Client: The site on bacterial (S)-2-haloacid dehalogenase mixes acidic and basic side chains with nonpolar patches and exposed backbone. How can a nanobody cover that surface and still satisfy its polar groups?

The target is: MYKAVLFDAYGTLLDVDAAAAKLAATDKFPELKTVWPELAALWRSRQLNYTWLRSLSHSYAPFWQLTCDSLDYALEALQLENQEMRDALLDLYRELDAYQDARPALDAVHAAGLPAAVLSNGNQEMIERAFAAAGLTDRLDSLLSVEDVGVFKPDPRVYQLGCARYDAQPEQILFVSSNGWDAAAAGLFGFTTIWANRAGMPVERLPRSPDFVAAGLEFVAAHLSAANS

The starting nanobody is: QVQLVESGGGLVQAGGSLRLSCAASGYTDSIKIMGWFRQAPGKEREGVAAMRLDSDITLYADSVKGRFTISRDKGKNTVYLQMDSLKPEDTATYYCAASSEGLVWRNFDHWGQGTQVTVSS

This is the structural model for those sequences.
């Protein structure tokens, strides 16, 4: 039925809040202790917003640059400008932790006899470093980056990378993302979608609803077992 | 097609060092990653070290971090594995491997013949 399972990276396999949370848990920057959730939220919000704006304005830059630019914005907006803090946050962001359910989900894909791949807004060097640090490189068959097409999600050329890599029609791809807008766009493109709704948010009010909604990645195993039976 | 030829294997006492070489030839323009795998008798082949040829990004198995170093000669299609502080459990056939894709262990598609490394206690 499926030819491949594609996973989003940041927020799905890799914990995007881990950098701010870890730094705040040290005693090095007391000003972060109570404000780090706001910093993480604003940083992520600007990071994603810049991907959409740069795609629409035809001003593509690598995702790492947007990660740096969005952090600079967030630190300034919260009056936390500090070069040492900035560098520490970026260093931690290069090597984010994997979520605890990431490995079991990837193992379930391979147990079903399917390749597991990443489809990410991250540029190639960025995601290669991140997945090496997260210890997932023995559980992934491909790292597909938007860098190959020079636009970000949700541009359909991004989702086409998966079809091209696996010689697949869109309905032969299972796509897993924690980002509701990403699941919606992937579904509109024709993928079968699992939205790993980690934050318990409402379904996005976009033209396509996810095919499956789960609290995390544990549903991947259940879905693939049912599909094989 | 790509040809990968390993050299430098041999017998060494525990605590010693060896340096493996892998020369790539033939149709190499599409190769982005080169690396080393090993297989001990009765065990599955496992990744040891790999590197991206257009950057300094490397990947190491946990069991060899700090002891093994992968490098390349930029003027030649050759990668090296420097193996220091060798242990008897490092005994295996070592294979050079190459990939045209990203730096993950599961997508290597070109393989050398292998060279034997034996570490005696």
């Amino acid at each position: 039925m499926y030819k491949a399972v594609l996973f989003d990276a940041y927020g799905t396999l890799l914990d995007v809040d881990a950098a701010a949370a870890k730094l705040a848990a040290t005693d090095k920057f007391p000003e972060l202790k109570t404000v780090w959730p706001e910093l993480a939220a604003l940083w992520r919000s600007r990071q994603l917003n810049y991907t959409w704006l740069r795609s629409l304005s035809h001003s593509y830059a690598p995702f790492w640059q947007l990660t740096c630019d969005s952090l600079d914005y967030a630190l300034e907006a919260l009056q936390l400008e500090n070069q040492e803090m900035r560098d520490a946050l970026l260093d931690l962001y290069r090597e984010l932790d994997a979520y605890q359910d990431a490995r079991p989900a990837l193992d379930a894909v391979h147990a079903a006899g399917l390749p597991a791949a990443v489809l990410s807004n991250g540029n190639q060097e960025m995601i290669e470093r991140a997945f090496a640090a997260a210890g997932l490189t023995d559980r992934l068959d491909s790292l597909l980056s938007v860098e190959d097409v020079g636009v970000f999600k949700p541009d359909p050329r991004v989702y086409q990378l998966g079809c091209a890599r696996y010689d697949a029609q869109p309905e032969q791809i299972l796509f897993v993302s924690s980002n509701g807008w990403d699941a919606a766009a992937a579904g509109l493109f024709g993928f079968t979608t699992i939205w790993a709704n980690r934050a318990g948010m409402p379904v996005e009010r976009l033209p396509r609803s996810p095919d499956f909604v789960a609290a995390g990645l544990e549903f991947v195993a259940a879905h693939l077992s049912a599909a094989n039976s | 097609q790509v040809q990968l030829v390993e050299s430098g294997g041999g017998l060494v006492q525990a605590g010693g060092s060896l340096r493996l070489s892998c020369a790539a030839s033939g149709y190499t323009d599409s190769i982005k990653i080169m690396g080393w795998f090993r297989q001990a008798p009765g065990k599955e082949r496992e990744g040891v070290a790999a590197m991206r040829l257009d950057s300094d990004i490397t990947l190491y198995a946990d069991s060899v971090k700090g002891r093994f170093t992968i490098s390349r000669d930029k003027g030649k299609n050759t990668v090296y594995l420097q193996m220091d502080s060798l242990k008897p459990e490092d005994t295996a056939t070592y294979y050079c491997a190459a990939s045209s894709e990203g730096l993950v262990w599961r997508n290597f598609d070109h393989w050398g013949q292998g060279t034997q490394v034996t570490v005696s206690s």

Consultant: The structures and binding outcomes here are all computational estimates, with no measurement behind them. Numbering is sequential along each chain rather than by an antibody scheme. Each step alters the parent sequence, meaning the best design so far.

Client: What does R52S in CDR2 do?

Consultant: It is predicted to improve binding greatly, and it enters the parent sequence. Arginine forms a salt bridge with target E128, which serine only grazes. Meanwhile, binder S55 settles against target E125, and binder I57 against target R129. Removing bulk may let this version of the loop fit the helix better.

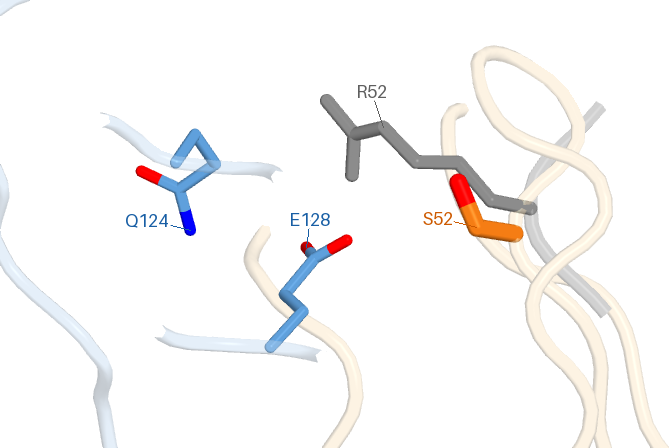
R52S near target Q124 and E128, with the old side chain gray, the new one orange and target residues blue. Only one of the repeated predictions is pictured each time, with dashes for its possible hydrogen bonds; the text goes by what most predictions agree on, which may be fewer bonds.

Client: And I33H in CDR1?

Consultant: Computed binding goes down, so I33 stays. Histidine turns a marginal contact with target E128 into a hydrogen bond, but binder E101 loses its hydrogen bond to target S142, and binder V104 its contact with target D141. Binder D56 pairs with target R129 while approaching the like-charged E125. These shifts may cost more than they return.

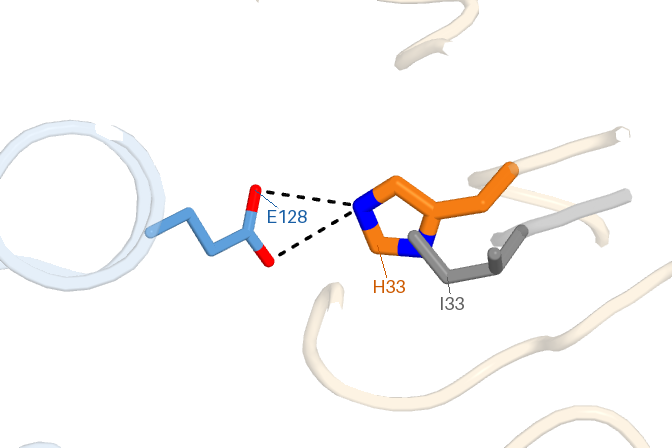
I33H beside target E128.

Client: What about L103I/R106K/N107D in CDR3?

Consultant: The model finds this far less likely to bind and cannot place it reliably. In the parent, L103 lies against target E128, while R106 hydrogen-bonds to target H110 and forms a salt bridge with D141. Lysine may not reproduce that network, and D107 would put an acid near target D141, but the effects cannot be separated.

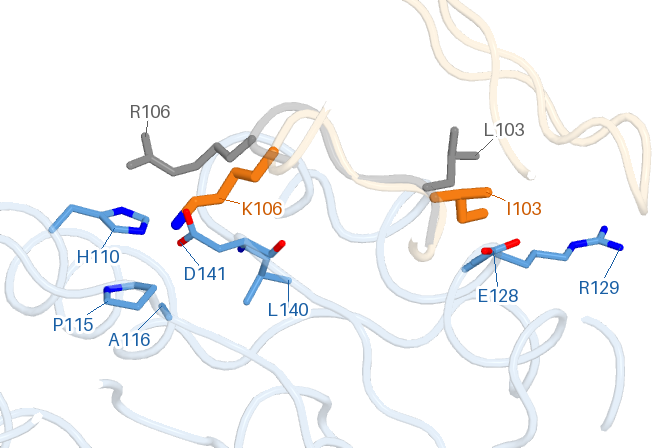
R106K and L103I overlaid on the parent's pose, with target residues including H110, E128 and D141.

Client: How does I57G/L59F/G102A fare?

Consultant: It is predicted to impair binding severely, leaving no dependable arrangement to inspect. The parent rests I57 on target R129 and L59 on target A132 and T137, while G102 skims target Q124 and E128. Stripping one side chain while enlarging the others could spoil that fit.

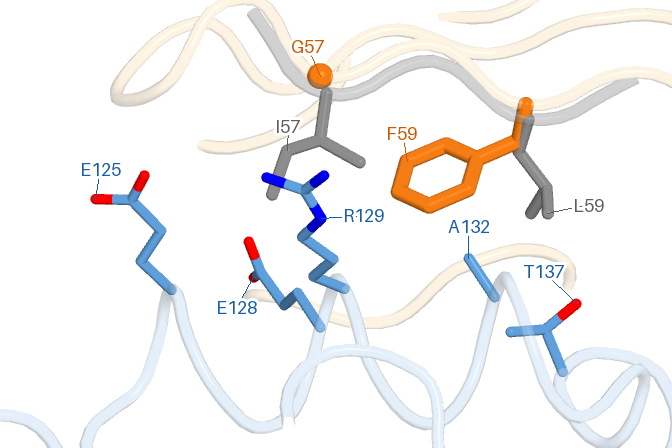
L59F and I57G overlaid on the parent's pose, near target R129, A132 and T137.

Client: What happens with W105Q?

Consultant: Computed binding drops sharply, and the nanobody's placement becomes uncertain. Binder W105 lies against target T137 and D138, with a backbone-to-backbone hydrogen bond to T137. Glutamine offers the same backbone groups, so the loss suggests that the large ring supports the contact or the shape of CDR3.

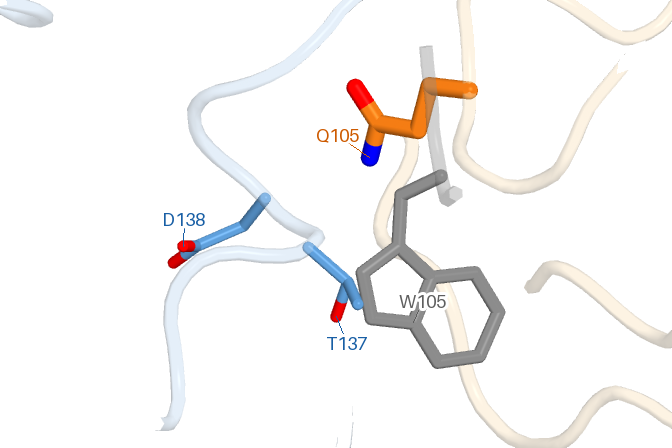
W105Q overlaid on the parent's pose beside target T137 and D138.

Client: And I57V?

Consultant: Predicted binding is essentially unchanged, and the parent keeps I57. The shorter valine still meets target R129 and adds E128. Hydrogen bonds appear from binder S55 to target E128 and from binder N107 to the target's D141 backbone, while binder E101 loses packing against target R165. The position seems to tolerate either branched side chain.

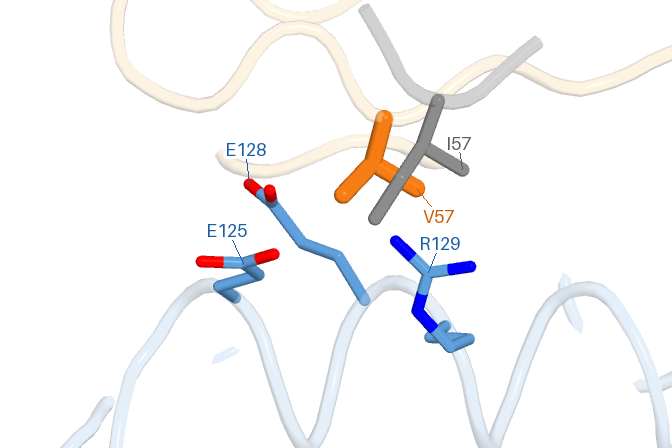
I57V beside target E125, E128 and R129.

Client: What does L103E do?

Consultant: Binding becomes much less likely, by the model, with no trustworthy docked position. Binder L103 rests against target E128 and hydrogen-bonds to it through its own backbone. Glutamate would bring negative charge next to that carboxylate, so repulsion and lost nonpolar contact are both plausible causes.

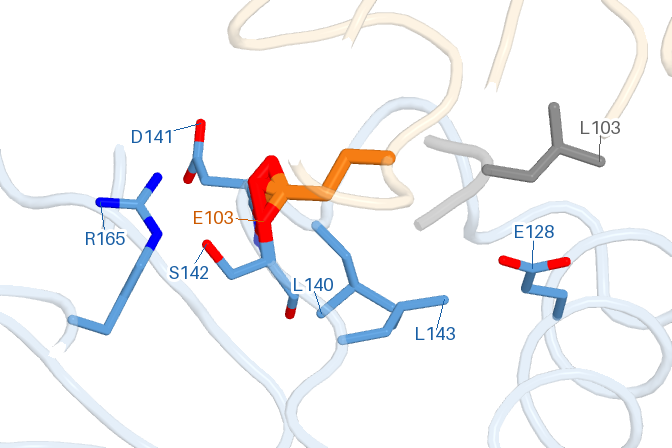
L103E with target residues including E128, D141 and L143.

Client: How about G102K/R106L?

Consultant: This pair is predicted to impair binding heavily, and no reliable complex emerges. Leucine cannot supply arginine's salt bridge to target D141 or its hydrogen bond to H110. Lysine also needs much more room than glycine near target Q124 and E128. Either substitution could be responsible.

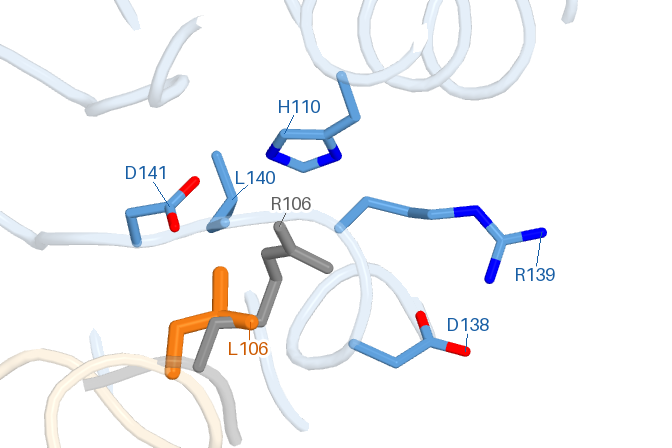
R106L overlaid on the parent's pose, near target H110, D138 and D141.

Client: What about I33H/G102S?

Consultant: Computed binding goes up, and both substitutions join R52S in the parent sequence. Binder H33 again hydrogen-bonds to target E128. Where glycine made only glancing contacts, S102 fits against the target strand, hydrogen-bonding to S142 and the L143 backbone. Binder D56 also pairs with target R129, and binder N107 bonds to the target's D141 backbone. Since I33H alone was unfavorable, serine makes the difference here, probably by anchoring CDR3.

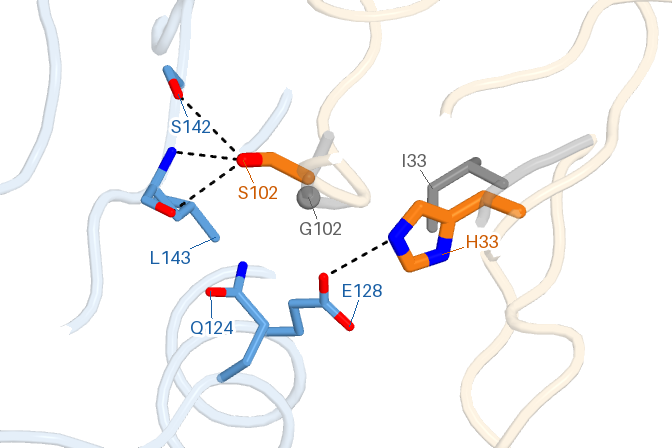
G102S and I33H with target Q124, E128, S142 and L143.

Client: And V104T?

Consultant: Computed binding holds about level, so valine stays. The similarly shaped threonine keeps contact with target T137, L140 and L143, though not D141. Its hydrogen bond to the target's L140 backbone is new, but binder N107 loses its own to target D141, which looks like an even trade.

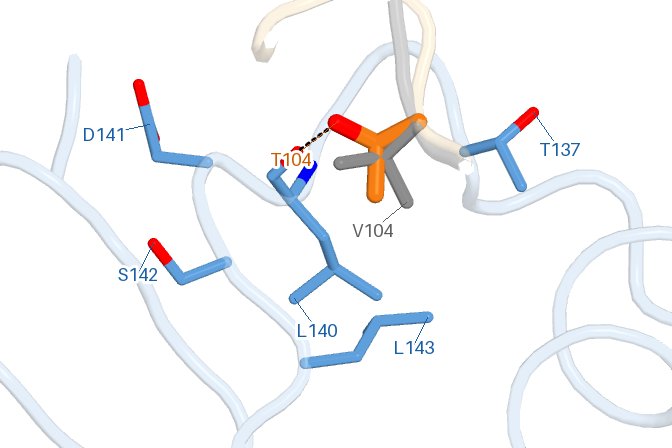
V104T among target T137, L140, D141, S142 and L143.

Client: What comes of S102T/L103V?

Consultant: The variant is far less likely to bind, by the model, which finds no convincing placement. Both substitutions add branching next to the backbone, where binder S102 meets the target strand and binder L103 meets target E128. That might distort the loop, although neither change is isolated.

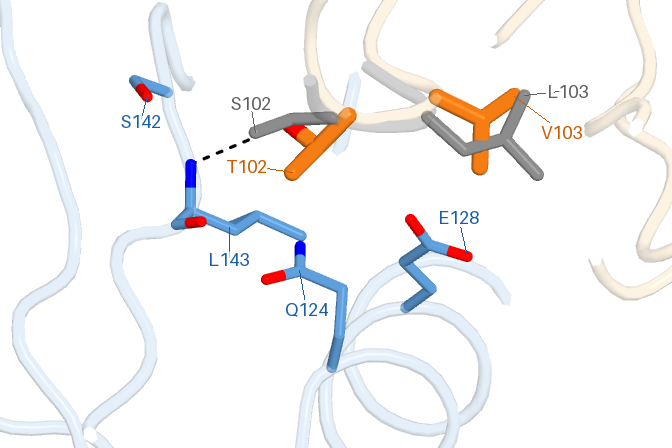
S102T and L103V with target Q124, E128, S142 and L143.

Client: How does S52R/I57V/N107A fare?

Consultant: It is predicted to improve binding and becomes the parent sequence. Binder S52 has no stable contact, whereas the restored arginine lies against target E125 and forms a salt bridge with E128. Binder V57 spans target E125, E128 and R129, and binder S55 hydrogen-bonds to E125. In exchange, binder A107 gives up the bond to the target's D141 backbone, and binder W105 leaves target T137. No single substitution earns the credit. Since removing R52 helped earlier, its value may depend on the surrounding residues.

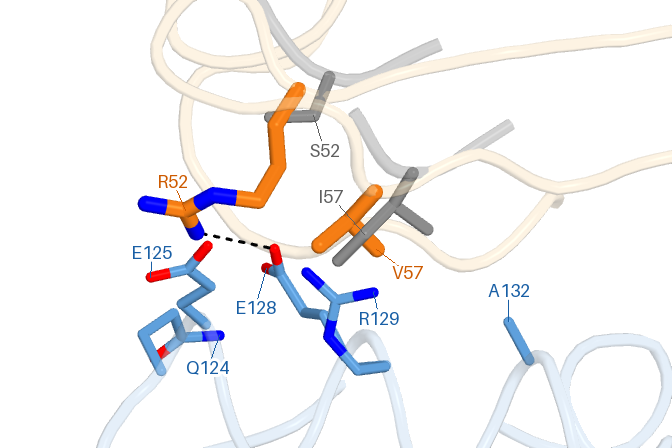
I57V and S52R with target residues including E125, E128 and R129.

Client: What about D56T/E101Q?

Consultant: Computed binding falls, and the parent keeps both acids. Threonine removes the like-charge encounter with target E125, but also the salt bridge to R129. Glutamine reduces the salt bridge with target R165 to a hydrogen bond, and neither it nor binder S102 now bonds to target S142. Together, the charges appear worth keeping.

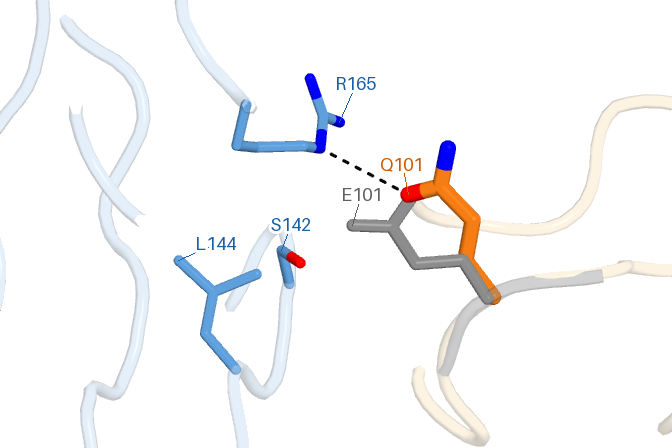
E101Q near target S142, L144 and R165.

Client: And L59F alone?

Consultant: It is predicted to impair binding greatly. Phenylalanine contacts target A132 and T137 as leucine does, while binder V57 loses contact with target E128. The ring may fit poorly, but these contacts do not explain so large a drop.

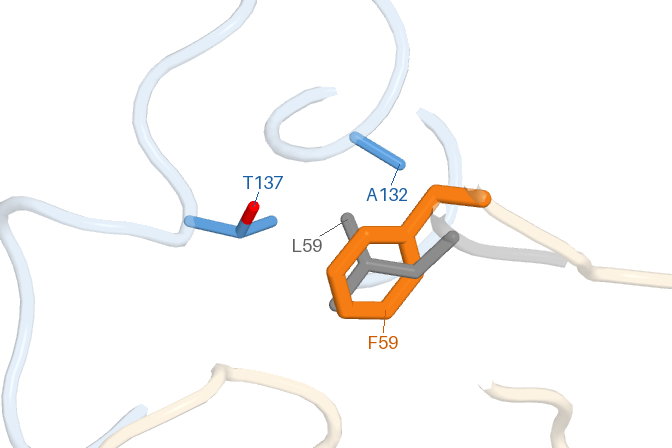
L59F beside target A132 and T137.

Client: What does L59V/S102V/W105Y do?

Consultant: Computed binding falls steeply, with no credible bound geometry. Valine at 102 lacks the hydroxyl that suits the target strand. The other substitutions shrink side chains that meet target A132, T137 and D138, so any of them could contribute.

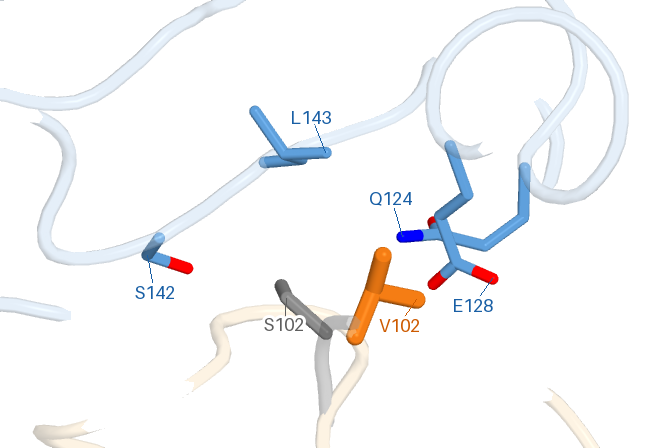
S102V overlaid on the parent's pose, with target Q124, E128, S142 and L143.

Client: And L59F/R106L?

Consultant: By the model, binding is much less likely and the pose is unresolved. L59F is already unfavorable alone, and R106L would remove the salt bridge to target D141. How much that adds is unclear.

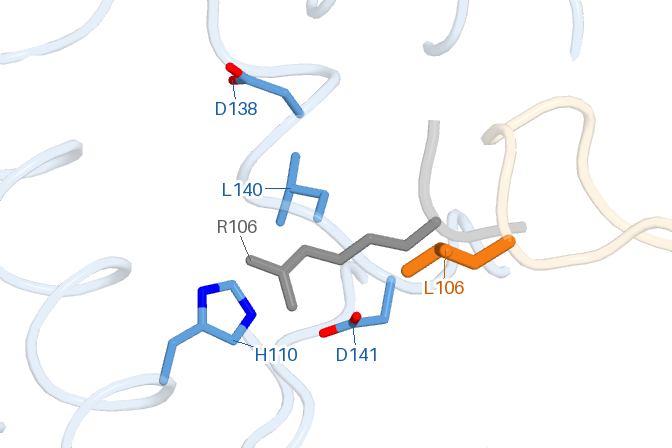
R106L near target H110, D138, L140 and D141.

Client: What happens with H33N/S102T?

Consultant: Computed binding goes far down, and the parent stands. Asparagine loses histidine's hydrogen bond and packing with target E128. Threonine keeps the bond to the target's L143 backbone but loses S142. Binder W105 regains target T137, while binder R52 and S55 lose interactions with target E125. The missing polar contacts probably matter, though the substitutions cannot be judged separately.

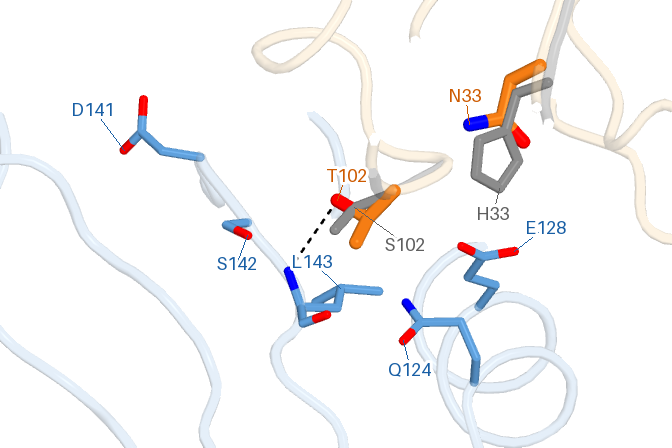
S102T and H33N with target residues including E128, S142 and L143.

Client: Which design is best overall?

Consultant: The one carrying I33H/I57V/G102S/N107A, with R52 restored. Its predicted binding is far better than the start's, and its interface is modelled with confidence.

Its sequence is: QVQLVESGGGLVQAGGSLRLSCAASGYTDSIKHMGWFRQAPGKEREGVAAMRLDSDVTLYADSVKGRFTISRDKGKNTVYLQMDSLKPEDTATYYCAASSESLVWRAFDHWGQGTQVTVSS

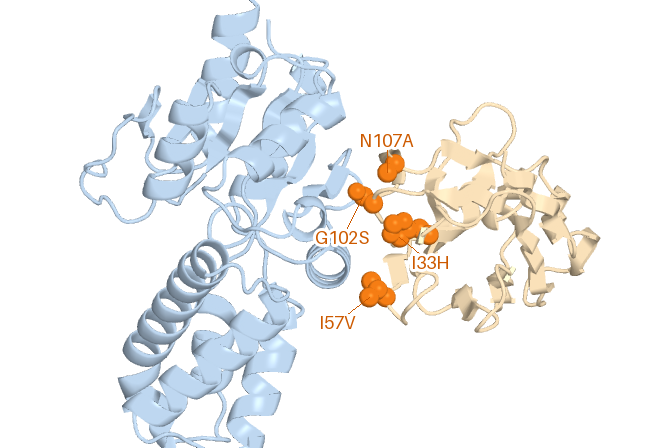
The whole final complex, with the target pale blue, the binder pale orange and side chains that differ from the start as orange spheres.

Client: What does this target want from a binder?

Consultant: The predictions favor a CDR3 that combines polar anchors with nonpolar packing. That means an acid at 101 facing target R165, serine at 102 against target S142 and L143, and arginine at 106 beside target H110 and D141, although 101 and 106 are never varied alone. Leucine at 103 and tryptophan at 105 supply bulk, while 104 accepts valine or threonine.

Along the target's E125 to A132 helix, they favor leucine at binder position 59, valine or isoleucine at 57, and probably an acid at 56. Binder H33 and R52 both engage target E128, but appear in improvements only alongside other substitutions.

They disfavor an acid at 103, phenylalanine at 59, glutamine at 105, and neutralizing 56 and 101 together. Every combination that replaces R106, or puts anything but glycine or serine at 102, also has much poorer computed binding.